# Ureidoglycolate lyase minibinder: residue replacements at the interface

The target is ureidoglycolate lyase from Alphaproteobacteria, an enzyme that releases urea from ureidoglycolate; the sequence here may be one domain of it. The binder is an 81-residue minibinder. All structures and outcomes below were computed, not measured, and the binding effects, however plausible, remain predictions.

Target sequence: MKRIAPQPLTAAAFAPFGEVIEVDAGAQPLVINRGQTLRFHDLAAIDVEAGGGRPALSVFRGEPLDPCVLAIFERHPLGSQAFVPLDGNPYLVAVAPAGAFDPAAVRIFRATGRQGVNYRRNVWHHFLLPLTSGAHFLVIDREGPGVNLDEHELPLADRIAIDG

Starting binder sequence: GLTPRERRALRRRYLRRIRFYSPIHVYYFKLYQYWVRQYLDAVDANSPEAAGFAAMADKYHRKFYGYYRRARRNLMLLRSL

The predicted pose of the binder on its target:
Amino acid sequence: MKRIAPQPLTAAAFAPFGEVIEVDAGAQPLVINRGQTLRFHDLAAIDVEAGGGRPALSVFRGEPLDPCVLAIFERHPLGSQAFVPLDGNPYLVAVAPAGAFDPAAVRIFRATGRQGVNYRRNVWHHFLLPLTSGAHFLVIDREGPGVNLDEHELPLADRIAIDG
Amino acid sequence: GLTPRERRALRRRYLRRIRFYSPIHVYYFKLYQYWVRQYLDAVDANSPEAAGFAAMADKYHRKFYGYYRRARRNLMLLRSL
């Protein structure tokens, strides 16, 4: 069983997997509404319409995984999936590049409660990994026809224990 | 395509199945978590019992995963209506 410590979530490190949804201090937002509003425009590509899909908006309430051992990765071949924390609580993000699942390519990030993520189509990810009990996330994903779930189960030797 | 009546009937069927499988997969996942913890502690202690605990963890992960996949399949079917 492999032990991995999470790294801080950054847009640069996450770029191969998707977008980080955040108010970045270095951003150049648009000034609108007579100067009363800053618009942080187009932070994530919501990709859900292919094959007759539509966006679905949901809230997930999750529990920490304890012990935190990652055994199943999933992907969504027909659309993107965005998660935005609603409670300001930190969580873990575990991803791997699209294509054949490669355990050696898994990346583990620690997100703050001010950072959401959008997984691109076919990016492998672990299900929601909050670090606090009862954490709520706004979720934007695909509703529609077709098969939109692939899963990869890890044998015990390849499972990932999270240190921290 | 499906009539509205047929669609409502399928929706009820998929929801009923999800509600049936969900507590079963949770039960087996909790057993799996217990044995994973025993395994991790045994590895840290260099205990010869680690292999037996790994076998128990694997047994309950397989049971959990079977019911988890059934629940997830019915959720995907529901979302495709």

## The site and the starting interface

The target's site combines a nonpolar surface with many charges. Leu65, Pro67, Val69, Ala71, Ile72, Leu149 and Leu156 supply most of the nonpolar area. Acidic residues Glu74, Asp141, Glu143, Glu151 and Glu153 lie on strands, while Arg3 and Arg159 add positive charge.

Two binder helices covered this site. On the first, Phe29 rested against target Leu65, Val36 against Pro67 and Val69, and Asp44 paired with Arg3. On the second, His61, Phe64 and Tyr65 met Ile72, and Asp58 paired with Arg159. Binder Arg69, Arg72 and Arg79 formed salt bridges with the target's acids.

Each design below was compared with the template, meaning the best design so far. The starting binder was the first template.

## R69H

The R69H design ranked worse than the template, a predicted loss, so the template was unchanged. Arg69, on the binder's second helix, had formed a salt bridge with target Glu151. His69 kept only a hydrogen bond to that residue. Farther along the helix, Arg79 lost its salt bridge with Asp141 and its hydrogen bonds at Arg142 and Gly144. The likely reason is charge: histidine is mostly neutral near physiological pH, so it answers an acidic residue less strongly than arginine.

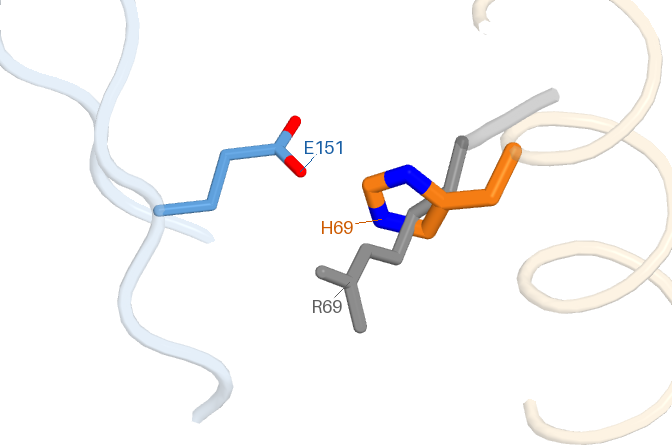
R69H on the binder, with the old side chain in gray, the new one in orange and target residue Glu151 in blue. These views use one predicted model apiece and draw its polar contacts as dashes; the text goes by what most predictions agree on, which may be fewer bonds.

## H61M

H61M was predicted to destabilize the complex, and the template stayed as it was. His61, in the middle of the second helix, had touched target Ala71, Ile72, Glu153 and Arg159 and hydrogen-bonded to Glu153. Met61 kept only the contact with Ile72. Binder Arg62 gained a salt bridge with Glu153, but Arg69 and Arg72 lost theirs with Glu151 and Glu74. Methionine is nonpolar and its side chain has no hydrogen to donate, so it probably suited the greasy part of this spot but not the charged part.

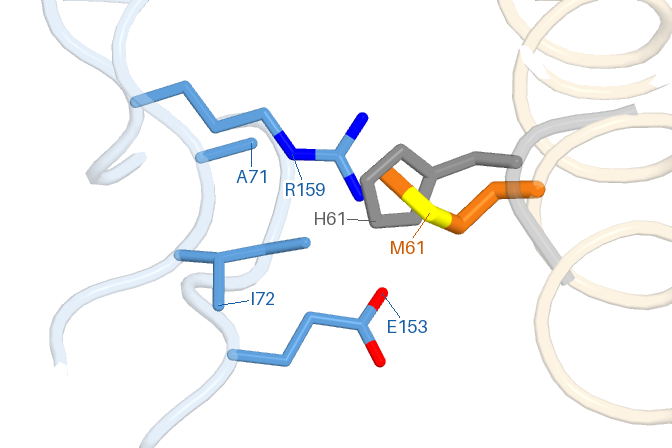
H61M on the binder, with target residues Ala71, Ile72, Glu153 and Arg159.

## H61W

With H61W, predicted affinity rose, and this design became the new template. Trp61 reproduced every direct contact of His61: Ala71, Ile72, Glu153 and Arg159, including the hydrogen bond to Glu153. Around it, binder Tyr68 now lay against Ile72 and Glu151, and Arg72 added a salt bridge with Glu151, while Phe64 lost its contact with Ile72. A plausible reason is that tryptophan offers a larger aromatic surface than histidine while keeping a polar group for Glu153.

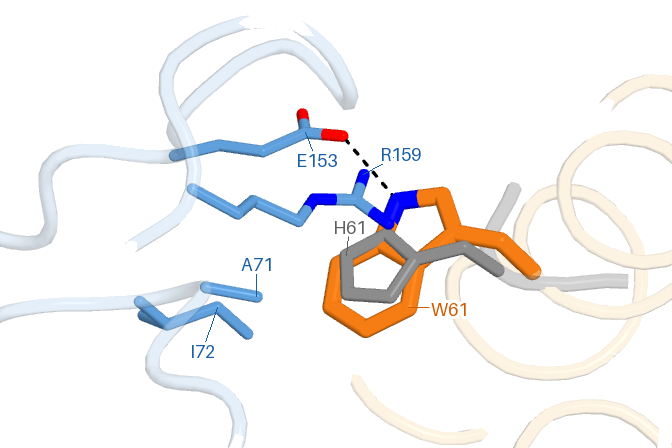
H61W on the binder, with target residues Ala71, Ile72, Glu153 and Arg159.

## Y39R and S80E

The design combining Y39R and S80E ranked worse, and the H61W template was kept. Residue 39 sits on the first helix, where Tyr39 had rested against target Met1; Arg39 still did. Residue 80 is next to the binder's C-terminus. Ser80 had made light contact with Gly144, Pro145 and Gly146, and Glu80 made no lasting contact. Elsewhere, Arg72 lost its salt bridge with Glu151 and Tyr68 its contact with Ile72, against a new Arg62 salt bridge with Glu153. Glu80 may have been poorly suited to a region already holding acidic Asp141 and Glu143, but the two replacements were not separated.

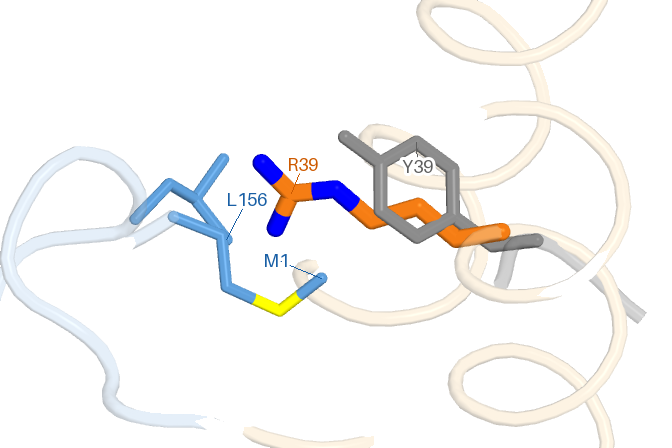
Y39R on the binder, with target residues Met1 and Leu156.

## P4A

P4A left predicted affinity essentially unchanged, and the template was retained. Pro4 lies near the start of the first helix and had no lasting contact with the target; neither did Ala4. No other contact changed, which is consistent with a position outside the interface.

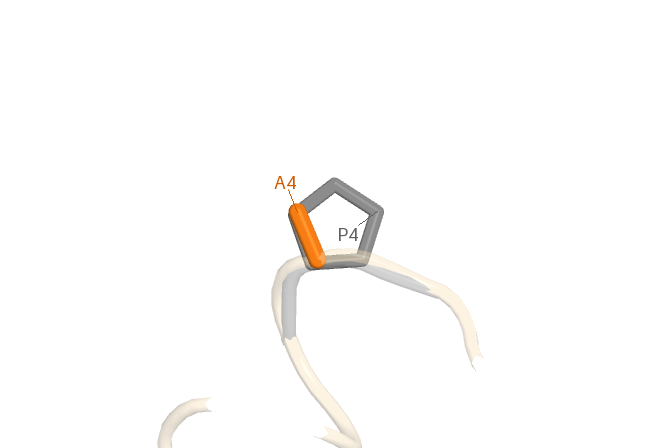
P4A on the binder, at a position with no target residue close enough to be drawn.

## V36D and R72E

Together, V36D and R72E brought a large predicted loss, and the template did not change. Val36, on the first helix, had rested against target Pro67 and Val69. Asp36 made only light contact with them and with Leu156. On the second helix, Arg72 had bridged Glu74 and Glu151 while lying against Leu149; Glu72 kept only the Leu149 contact. Both changes look unfavorable on charge grounds, one placing an acid among nonpolar residues and the other facing acids with an acid. How much each contributed is unknown.

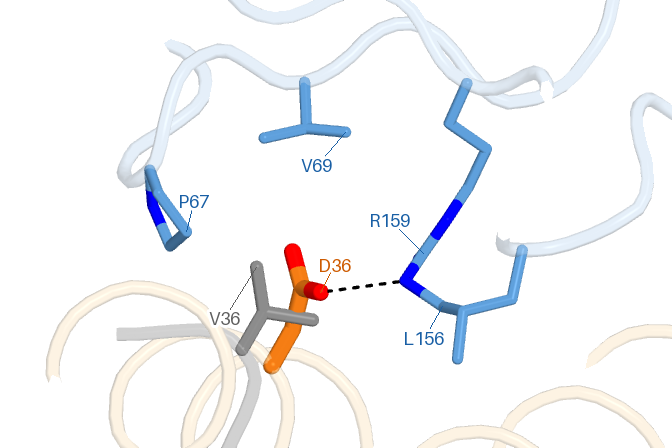
V36D on the binder, with target residues Pro67, Val69, Leu156 and Arg159.

## W61V and R79N

The design carrying W61V and R79N ranked far worse, so the template stood. Its binding pose could not be modelled reliably, so its new contacts cannot be described. In the template, Trp61 covered Ala71, Ile72, Glu153 and Arg159. Arg79, near the end of the second helix, formed salt bridges with Asp141 and Glu143 and hydrogen bonds with the backbone at Arg142 and Gly144. Valine is much smaller than tryptophan and asparagine carries no charge, so both replacements probably gave something up, in unknown shares.

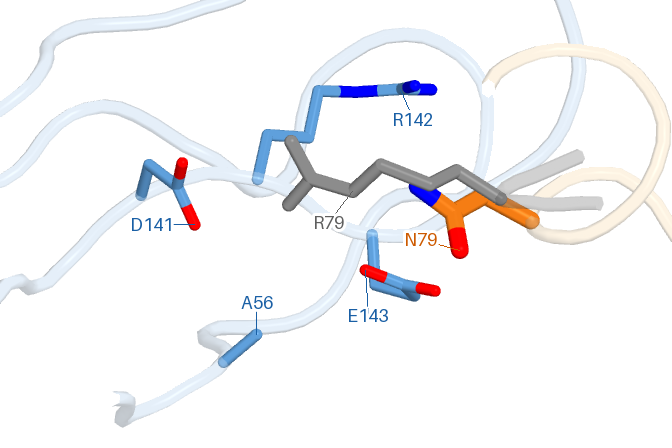
R79N on the binder, with the variant laid onto the earlier design's pose and target residues Ala56, Asp141, Arg142 and Glu143 shown.

## Y65H

Y65H was a predicted loss, and it was not carried forward. Tyr65, on the second helix, had lain against target Ile72 and Glu153; His65 made only slight contact with both. Neighboring Tyr68 also lost its contact with Ile72. Histidine is smaller and more polar than tyrosine, which probably weakened its hold on nonpolar Ile72.

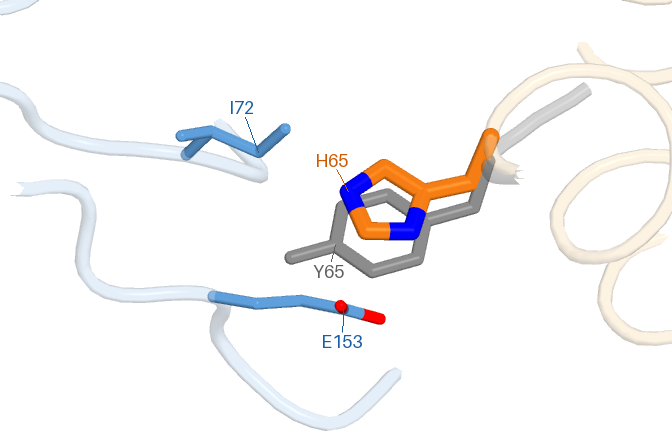
Y65H on the binder, with target residues Ile72 and Glu153.

## F29P and Q33S

F29P and Q33S together were predicted to destabilize the complex strongly, and the template remained in place. Both positions are on the first helix. Phe29 had rested against target Leu65, and Pro29 made no lasting contact. Gln33 had lightly touched Leu65, Asp66 and Pro67, whereas Ser33 reached only the last two, also lightly. The loss of a large aromatic side chain beside Leu65 is the clearest change, and proline also tends to disrupt helices. The pair was not split, so neither replacement can be blamed alone.

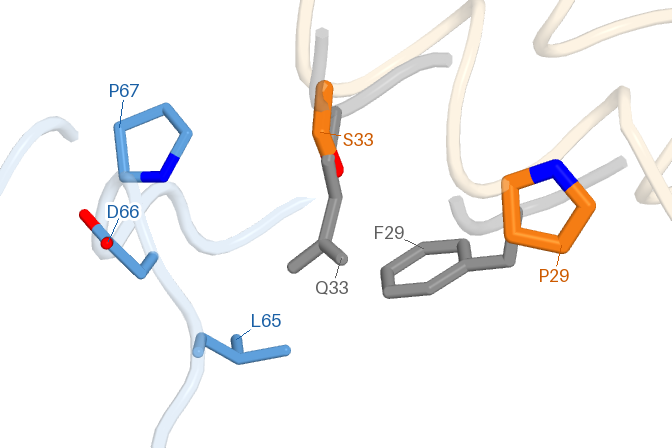
F29P and Q33S on the binder, with target residues Leu65, Asp66 and Pro67.

## V36L and D58E

The design with V36L and D58E ranked better than the template, a predicted gain, and replaced it. Leu36 kept Val36's contacts with target Pro67 and Val69. At the start of the second helix, Asp58 had held no lasting contact in the H61W template, while Glu58 formed a salt bridge with Arg159 and lay against Leu156. Tyr39 also reached Leu156, and Arg62 paired with Glu153. Glutamate's longer side chain may explain the new pairing with Arg159. The contacts changed more at residue 58 than at residue 36, but the gain belongs to the pair.

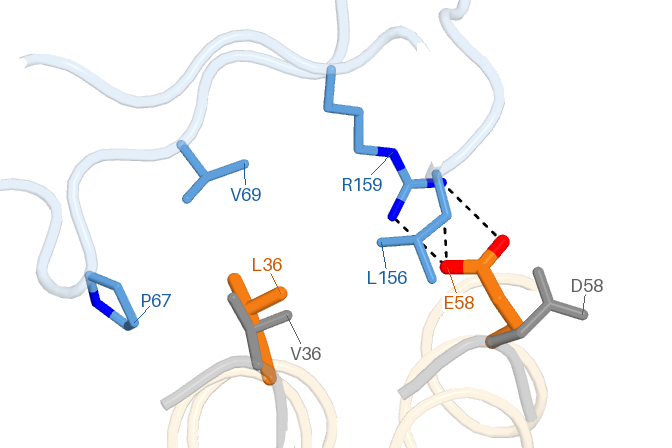
V36L and D58E on the binder, with target residues Pro67, Val69, Leu156 and Arg159.

## Y68S

Y68S lowered predicted affinity, and the new template was kept. Tyr68, on the second helix, had touched target Ile72 and Glu151 and hydrogen-bonded to Glu151. Ser68 held neither residue. Tyr65 picked up a contact and a hydrogen bond with Glu151, evidently without making up the difference. Serine is probably too small to replace tyrosine's contacts here.

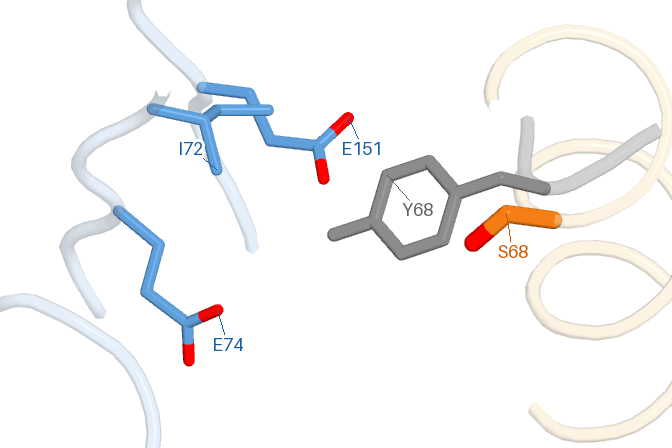
Y68S on the binder, with target residues Ile72, Glu74 and Glu151.

## V43P and M76E

V43P and M76E together ranked about level with the template, which was retained. Val43, on the first helix, had no lasting target contact, and Pro43 had none either. Met76, on the second helix, had lightly touched Val147, Asn148 and Leu149; Glu76 rested more firmly against Leu149. Tyr39 lost its contact with Leu156 and Asp44 its salt bridge with Arg3. The contacts do not explain why those losses cost so little in the prediction.

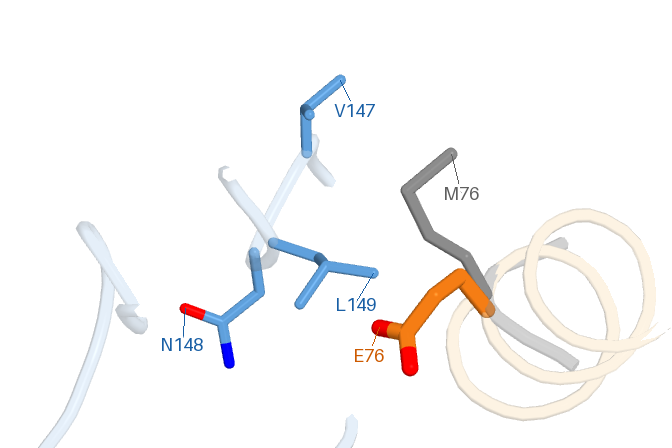
M76E on the binder, with target residues Val147, Asn148 and Leu149.

## Y65H in the Leu36/Glu58 template

In this newer template, Y65H again ranked worse and was not adopted. Tyr65's contacts with target Ile72 and Glu153 gave way to slight touches on Ile72, Glu151 and Glu153. Tyr68 lost Ile72, and Arg72 lost its salt bridge with Glu74 while gaining a contact with Glu151. As before, histidine's smaller, more polar ring was probably a weaker partner for Ile72.

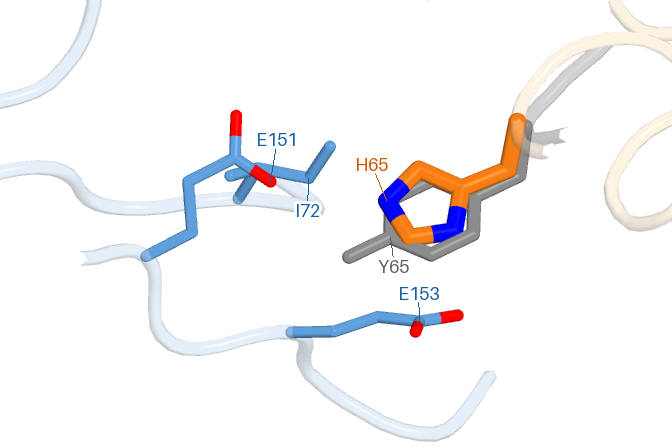
Y65H on the binder in the newer template, with target residues Ile72, Glu151 and Glu153.

## F64L

F64L was a predicted loss, leaving the template as it was. Phe64, on the second helix, had made only light contact with target Ile72, and Leu64 made no lasting one. Larger changes appeared nearby: Tyr68 lost Ile72, Arg72 its salt bridge with Glu74, and Arg79 its salt bridge with Asp141. Leucine is nonpolar too, so the loss of phenylalanine's aromatic bulk is the likelier reason, though the direct contact was small.

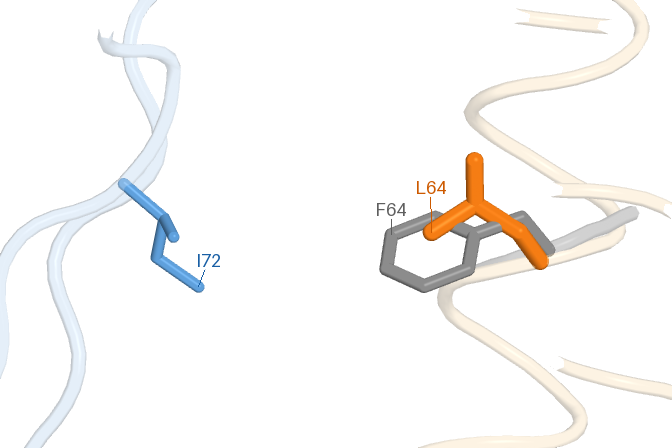
F64L on the binder, with target residue Ile72.

## Y65L

Y65L made no clear difference to predicted affinity, and the template was kept. Leu65 held on to target Glu153 but lost Ile72. Tyr68 lost its contacts with Ile72 and Glu151, including the hydrogen bond, while Ser80 gained a hydrogen bond to the backbone of Gly144. Leucine's nonpolar character may explain why it was tolerated where histidine was not, although the contacts alone would have suggested a loss.

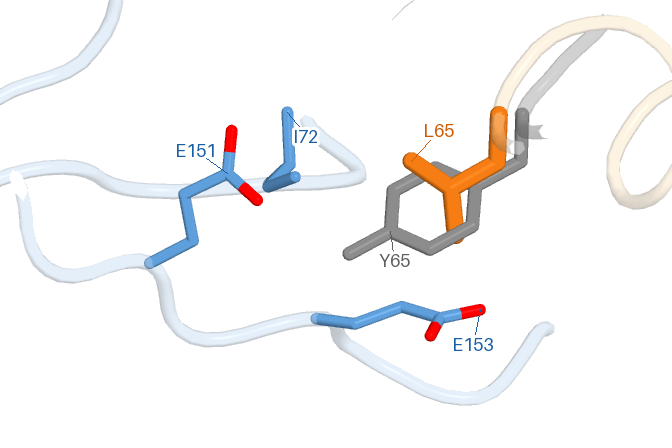
Y65L on the binder, with target residues Ile72, Glu151 and Glu153.

## W61Q and R69H

The combination of W61Q and R69H fell far behind the template in predicted affinity and was dropped. No reliable pose was obtained, so the new contacts are unknown. The template's Trp61 had touched Ala71, Ile72 and Arg159 and hydrogen-bonded to Glu153, while Arg69 had paired with Glu151. Glutamine is polar but lacks tryptophan's aromatic surface, and histidine usually lacks arginine's full charge. Both probably mattered, but their shares cannot be told apart.

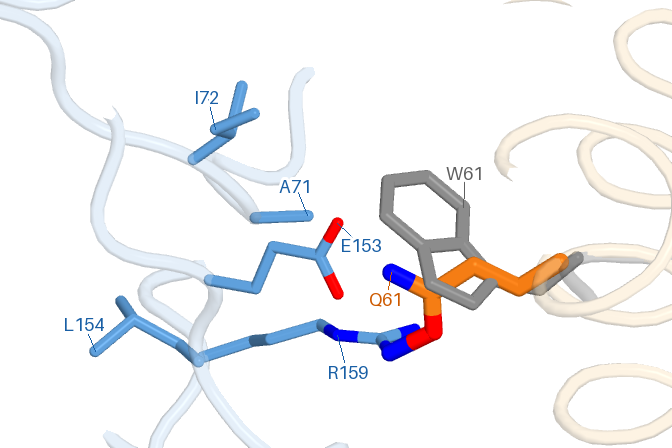
W61Q on the binder, with target residues Ala71, Ile72, Glu153, Leu154 and Arg159.

## L36R and L78V

L36R and L78V together were predicted to destabilize the complex severely, and the template was not replaced. Arg36 still touched target Pro67 and Val69, and Gln33 gained contacts with Pro67. However, Tyr32 lost its hydrogen bond to Arg159 and Tyr39 its contact with Leu156. Val78, near the end of the second helix, kept Leu78's light contact with Glu143. A positive charge in the nonpolar patch around residue 36 is a likely problem, though the replacements were not tested apart.

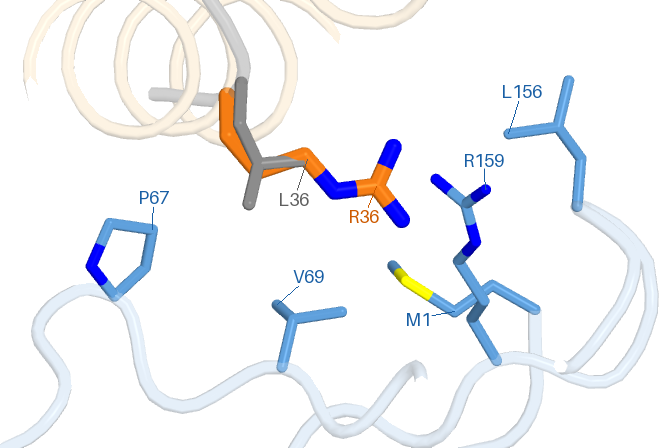
L36R on the binder, with target residues Met1, Pro67, Val69, Leu156 and Arg159.

## The best design

The best design was the template set by V36L and D58E, which also carried H61W. It was predicted to bind better than the starting binder.

Final binder sequence: GLTPRERRALRRRYLRRIRFYSPIHVYYFKLYQYWLRQYLDAVDANSPEAAGFAAMAEKYWRKFYGYYRRARRNLMLLRSL

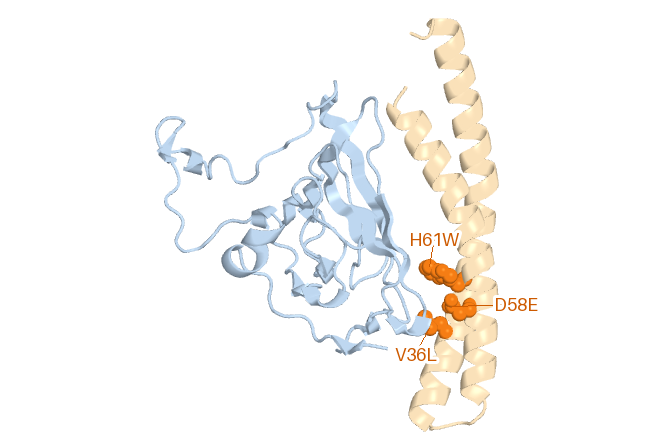
The whole final complex, with the target in pale blue, the binder in pale orange and the side chains that differ from the start as orange spheres.

## What this target wants from a binder

The predictions favor a nonpolar face on the first helix. Leucine or valine at residue 36 suits target Pro67 and Val69, and both designs with a charge there ranked far worse, though each carried a second replacement. Phenylalanine at residue 29 is worth keeping against Leu65, with the same caution.

On the second helix, residue 61 is the best-supported position. It favors a large aromatic side chain that can also hydrogen-bond to Glu153: tryptophan ranked above histidine, and methionine below it. Valine and glutamine appeared only in much weaker paired designs. Residue 65 favors tyrosine or leucine over histidine, residue 64 phenylalanine over leucine, and residue 68 tyrosine over serine.

The target's acidic strands call for positive charge. Arginine at residue 69 is directly supported opposite Glu151. Arginines at residues 72 and 79 fit the same pattern opposite Glu74, Glu151, Asp141 and Glu143, but were changed only alongside other residues. Arg159 calls for the opposite charge, and glutamate at residue 58 is a promising partner, although its benefit was not separated from that of Leu36.

The main things to avoid are charges in the Pro67 and Val69 patch, acids facing the target's acids, and small side chains where an aromatic one spans both nonpolar and charged residues. Residue 4 appears free to vary, and residues 43 and 76 tolerated a joint change.